The binder covers a stretch of beta strands and neighboring loops on the copper chaperone PCu(A)C from Guyparkeria. This surface offers an exposed strand edge and a patch rich in methionine and histidine, with charged residues around its rim. The 69-residue minibinder pairs its own strand with that edge and lays its first helix across the patch.

Target sequence: MQAAELQVSEPWVALAPPGAHATAGFMELHNPGDEPVDLVAADADGFDAVELHRSVNENGMHRMIEQERITVPAGGSVRLAPGGYHVMLIGIQRELAEGENVTLELTLADGSRQTVDAPVTPRGQAMGSHDSGHGHEH

Starting binder sequence: RPLRTYEFNFDLNKSELDLFTIVSWLLQIARAADDYVEAREAGDRREARRQARVYRKKAGALERFLASN

This is the structural model for those sequences.
Amino acid sequence: MQAAELQVSEPWVALAPPGAHATAGFMELHNPGDEPVDLVAADADGFDAVELHRSVNENGMHRMIEQERITVPAGGSVRLAPGGYHVMLIGIQRELAEGENVTLELTLADGSRQTVDAPVTPRGQAMGSHDSGHGHEH
Amino acid sequence: RPLRTYEFNFDLNKSELDLFTIVSWLLQIARAADDYVEAREAGDRREARRQARVYRKKAGALERFLASN
Repeated sequence: MQAAELQVSEPWVALAPPGAHATAGFMELHNPGDEPVDLVAADADGFDAVELHRSVNENGMHRMIEQERITVPAGGSVRLAPGGYHVMLIGIQRELAEGENVTLELTLADGSRQTVDAPVTPRGQAMGSHDSGHGHEH
Repeated sequence: RPLRTYEFNFDLNKSELDLFTIVSWLLQIARAADDYVEAREAGDRREARRQARVYRKKAGALERFLASN
């Protein structure tokens, strides 16, 4: 009996600016298996709560929609990135320093758990490095 | 508990990171409101007053955050 597993790459947590009360974790999730895998929860020490959310931006409105799960299709990938899916880190309990790791514990629908170390990364650096913005085209 | 959806008009000139902070305050305000109702239904007037103060404090923090750039 094979436990479900996701391959996690490029994990990071956005550095929270002064006055912030929340931040988010981002990563790419790849499912090498032949059946869908559902991420149903995440946890992290140092926060009041952790939730899965999806951002949608349409017609000048931004919606943040709580997700019961994030489904990664068989053989497919889902990117958690600014403007899309994210691990919402709610109620920052302690100051998070640049370069410090936030340890995320991901829970899959079959009950299996995976630990991900996500470095706290300054927003400017993360935007230039992680969301592949191409400002050169303007 | 039903899953939540938050909607924002992007004319607020706030970054997505700022929106995370707004959502976090809204969640804590909602939690304080729920705790207030629970305390009222239990007849715990001291706890109800405490939660009302928590509600006002967090609502004020959100209001101040929204007024900033």

All structures and binding outcomes described here come from computation, not from experiment. Each variant is compared with the parent sequence, meaning the best design up to that point.

## Variant 1: position 16

Changing glutamate 16 to alanine, in the first helix, is predicted to weaken binding greatly. The glutamate hydrogen-bonds to target Ser55 and the backbone of Gly83, and rests against Pro82. With alanine the binder cannot be placed reliably, suggesting that these bonds help anchor the starting pose.

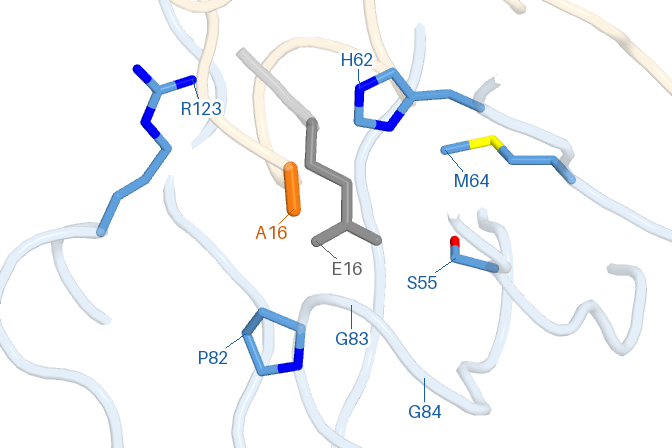
Glutamate 16 to alanine near target Ser55, Pro82 and Gly83, with the old side chain gray, the new one orange and target residues blue. The close-ups each come from a single predicted structure, whose polar contacts are dashed; the text goes by what most predictions agree on, which may be fewer bonds.

## Variant 2: position 25

Predicted affinity rises on changing tryptophan 25 to leucine in the first helix. Both side chains lie against target His21, and binder Phe10 and Ser24 actually lose contacts, so the interface offers no clear explanation. This variant becomes the parent sequence.

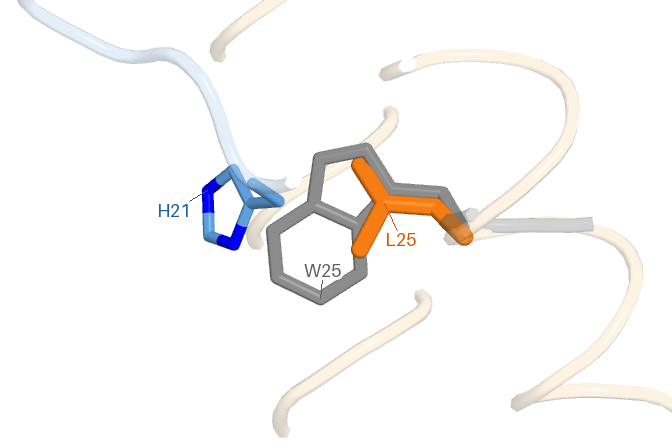
Tryptophan 25 to leucine, beside target His21.

## Variant 3: position 19

Leucine 19 to lysine, also in the first helix, is computed to be unfavorable. Leucine sits against target His62, whereas lysine only grazes it and Asn57. The binder shifts, and its Glu16 loses its hydrogen bonds and a salt bridge to target Arg123. This spot probably prefers a nonpolar side chain.

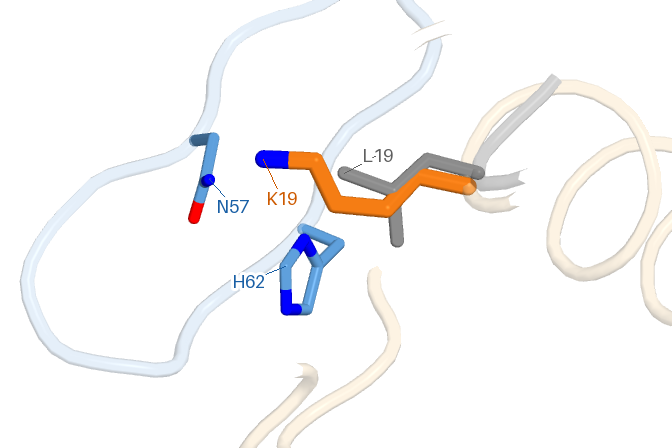
Leucine 19 to lysine near target Asn57 and His62, with the old binder overlaid on the new pose.

## Variant 4: position 17

With leucine 17 to glutamate, predicted affinity falls sharply. This first-helix leucine lightly touches target Ala14, Leu15, Pro17, Thr23 and Arg123, and the variant has no dependable pose. A carboxylate may be costly in such largely nonpolar surroundings, despite the nearby arginine.

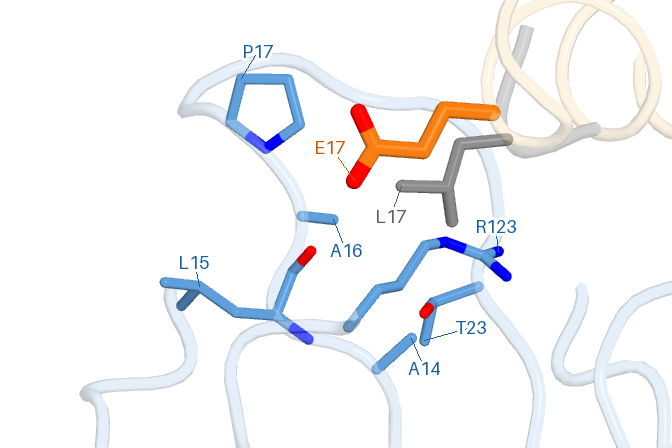
Leucine 17 to glutamate, among target Ala14, Leu15, Pro17, Thr23 and Arg123.

## Variant 5: position 58

Lysine 58 to serine, in the second helix, is predicted to strengthen binding greatly. A salt bridge to target Asp48 gives way to glancing contact with Gly19 and His21, and the binder moves. Its Phe10 gains backbone hydrogen bonds to target Gly60 and His62, and its Thr5 meets target Ile65, while its Glu16 gives up its hydrogen bonds. The smaller residue may permit a pose with better strand pairing. The substitution is carried forward.

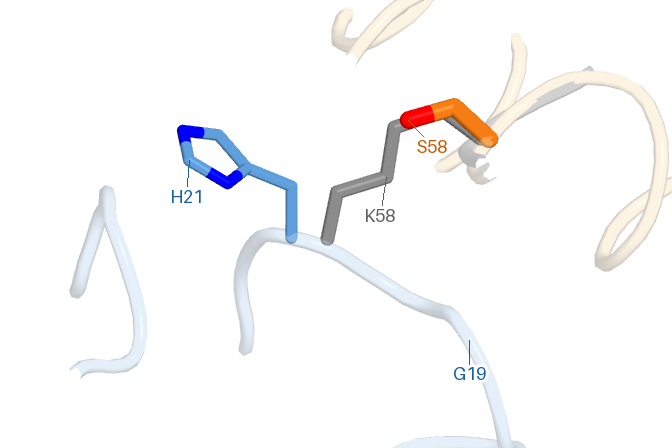
Lysine 58 to serine near target Gly19 and His21, with the old binder overlaid on the new pose.

## Variant 6: position 54

For valine 54 to serine, in the second helix, the predicted effect is negative. Valine presses against target His21, which serine hardly reaches, and binder Arg64 loses its hydrogen bond to the backbone of target Pro18. Valine's branched, nonpolar surface probably helps seat the helix on this loop.

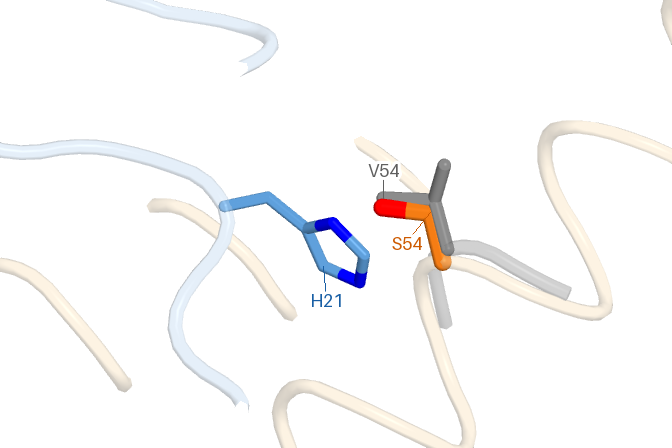
Valine 54 to serine, beside target His21.

## Variant 7: positions 4 and 10

A variant combining arginine 4 to methionine with phenylalanine 10 to glutamate is predicted to bind far more weakly. In the binder's strand, Met4 keeps the backbone bonds to target Glu66. In the following loop, Glu10 keeps the bond to target Gly60 but loses the one to His62, and the pose shifts. Losing the aromatic ring may matter, but neither substitution is tested alone.

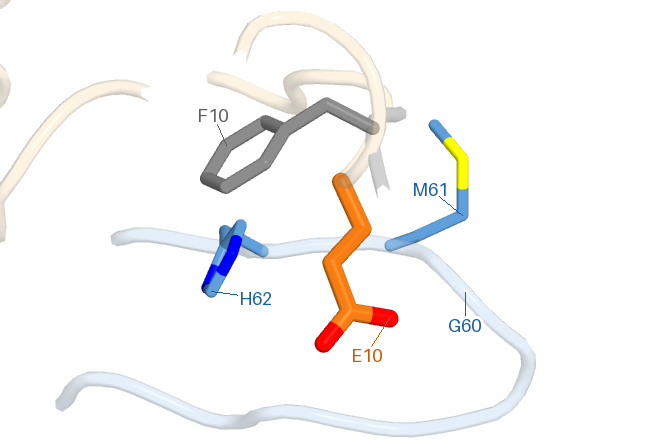
Phenylalanine 10 to glutamate, alongside target Gly60, Met61 and His62.

## Variant 8: position 8

Phenylalanine 8 to leucine, in the binder's strand, is computed to be strongly unfavorable. The backbone bond to target His62 survives, but binder Thr5 and Phe65 lose touch with target Ile65 and Arg123, respectively. These distant losses suggest that the ring supports the binder's own shape.

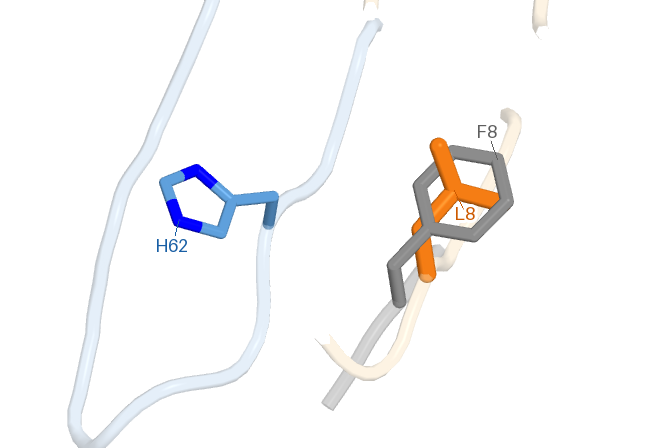
Phenylalanine 8 to leucine, next to target His62.

## Variant 9: position 64

Changing arginine 64 to isoleucine in the second helix leaves predicted affinity about the same. Arginine hydrogen-bonds to the backbone of target Pro18, while isoleucine makes no lasting contact, so that bond appears dispensable. The parent sequence keeps arginine.

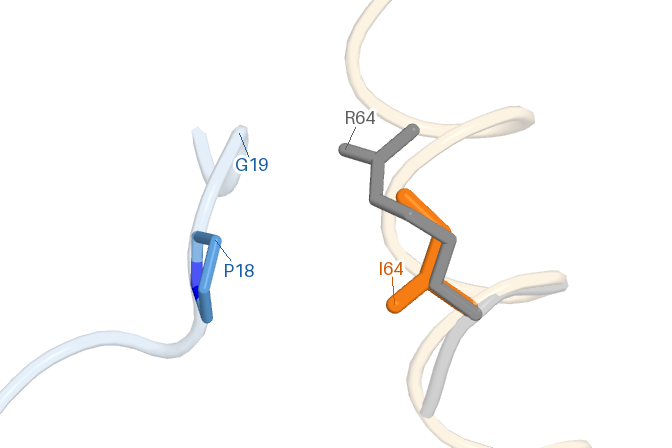
Arginine 64 to isoleucine, near target Pro18 and Gly19.

## Variant 10: positions 3 and 57

Together, leucine 3 to glutamate and lysine 57 to tyrosine are predicted to weaken binding. Binder Leu3, just before the strand, lies against target Glu66 and Glu68. Glutamate there holds no steady contact, and binder Arg4 loses its backbone bonds to target Glu66. The tyrosine, in the second helix, makes fuller contact with target Gly19. Charge repulsion could be loosening the strand's end, though the two effects cannot be separated.

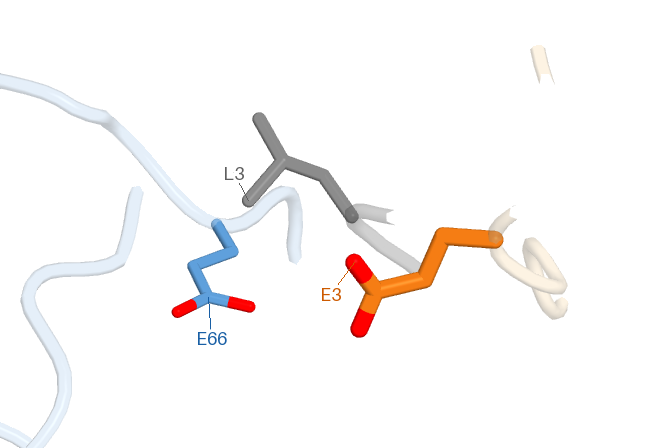
Leucine 3 to glutamate near target Glu66, with the old binder overlaid on the new pose.

## Variant 11: positions 1 and 8

Predicted affinity falls steeply when arginine 1 to histidine accompanies phenylalanine 8 to asparagine. In the parent sequence, the terminal arginine forms salt bridges with target Glu51 and Glu66, and the phenylalanine's backbone pairs with target His62. No reliable pose emerges for the variant. The earlier leucine result makes position 8 a suspect, but the salt bridges may also count.

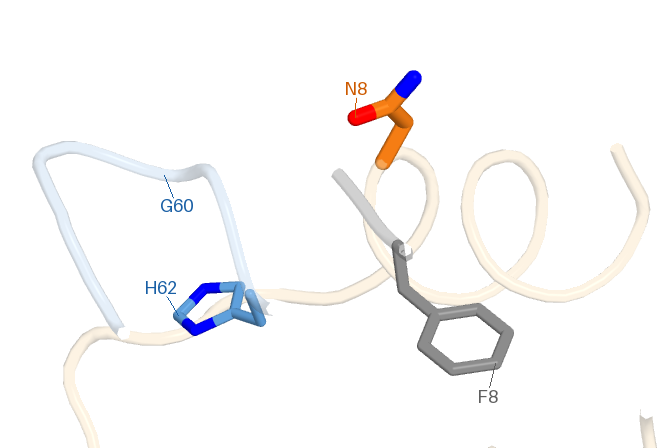
Phenylalanine 8 to asparagine near target Gly60 and His62, with the variant overlaid on the earlier pose.

## Variant 12: position 57

Lysine 57 to asparagine is computed to be roughly neutral. Both side chains merely brush target Gly19, and a new contact between binder Leu17 and target Trp12 brings no evident benefit. The parent sequence stands.

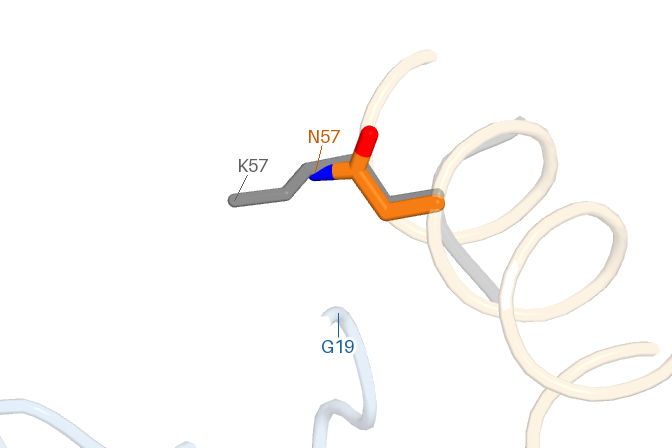
Lysine 57 to asparagine, beside target Gly19.

## Variant 13: position 16

Glutamate 16 to alanine, now made in the current parent sequence, has essentially no predicted effect and is not kept. Here glutamate only leans on target Pro82 and Gly83, and alanine still skims Pro82. The hydrogen bonds present in the starting design are already gone, which probably explains why the same substitution now costs so little.

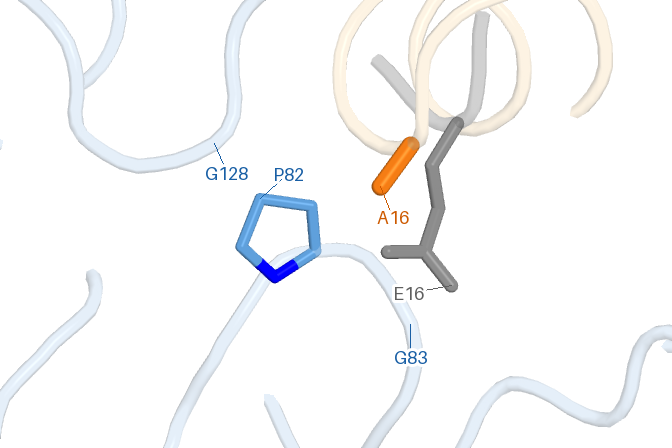
Glutamate 16 to alanine, near target Pro82 and Gly83.

## Variant 14: position 16

The predicted effect of glutamate 16 to tryptophan is strongly negative. Where glutamate fits against target Pro82 and Gly83, tryptophan leaves the binder without a convincing placement. Since alanine is tolerated in this same background, excess bulk is the likely cause.

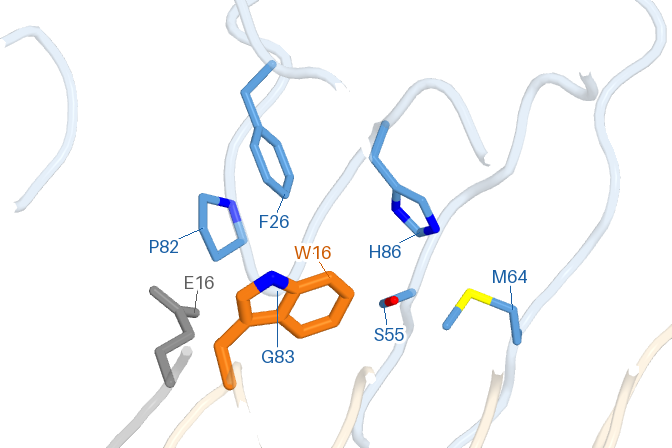
Glutamate 16 to tryptophan, among target Phe26, Ser55, Pro82, Gly83 and His86.

## Variant 15: positions 27 and 57

With leucine 27 to tryptophan and lysine 57 to aspartate, the design is predicted to bind more tightly. On the first helix, leucine contacts target Met64 alone, whereas tryptophan spans His53, Met64, Met88 and Ile90. On the second, aspartate rests against target His21 and hydrogen-bonds to it, replacing lysine's faint contact with Gly19. A broad ring plausibly suits the methionines, as a carboxylate suits histidine, but neither can take sole credit. Both are carried forward.

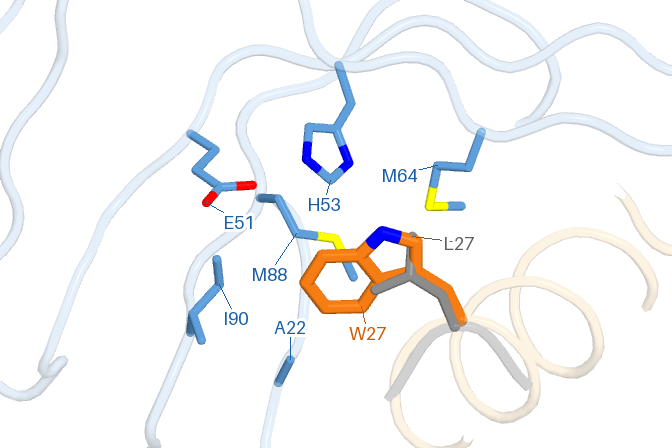
Leucine 27 to tryptophan, with target His53, Met64, Met88 and Ile90.

## Variant 16: positions 8 and 58

Pairing phenylalanine 8 to tyrosine with serine 58 to asparagine is computed to be highly unfavorable. Tyrosine retains the backbone bond to target His62, and asparagine adds a hydrogen bond to the backbone of target His21, so the contacts do not explain the result. Either position may have little room for extra atoms.

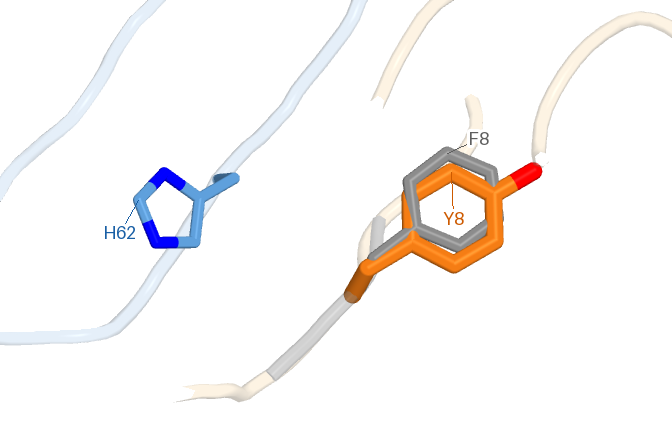
Phenylalanine 8 to tyrosine, next to target His62.

## What the target wants from a binder

The best design overall is variant 15, which is predicted to bind far more tightly than the start and has a confidently modelled interface. It carries tryptophan 25 to leucine, leucine 27 to tryptophan, lysine 57 to aspartate and lysine 58 to serine.

Final binder sequence: RPLRTYEFNFDLNKSELDLFTIVSLLWQIARAADDYVEAREAGDRREARRQARVYRDSAGALERFLASN

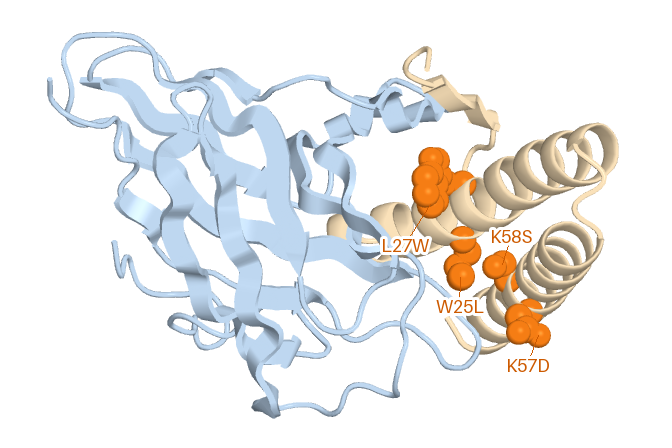
The final complex, with the target pale blue, the binder pale orange and side chains that differ from the start as orange spheres.

The predictions favor a binder whose backbone at positions 4, 6, 8 and 10 pairs with target Glu66, Met64, His62 and Gly60. Phenylalanine is preferred at binder position 8 and, on evidence from paired substitutions only, nonpolar residues at 3 and 10.

On the binder's first helix, they favor leucine at 17, 19 and 25, with the aromatic Phe20 (never varied) and Trp27 covering the patch around target Met64. On the second helix, they favor valine at 54, a small serine at 58 and, in company with Trp27, aspartate at 57 facing target His21.

They argue against glutamate at binder position 17, lysine at 19 and great bulk at 16. Individual polar contacts are a less dependable guide: binder Arg64 is replaceable, and Glu16 appears to matter only in a pose that lets it form hydrogen bonds.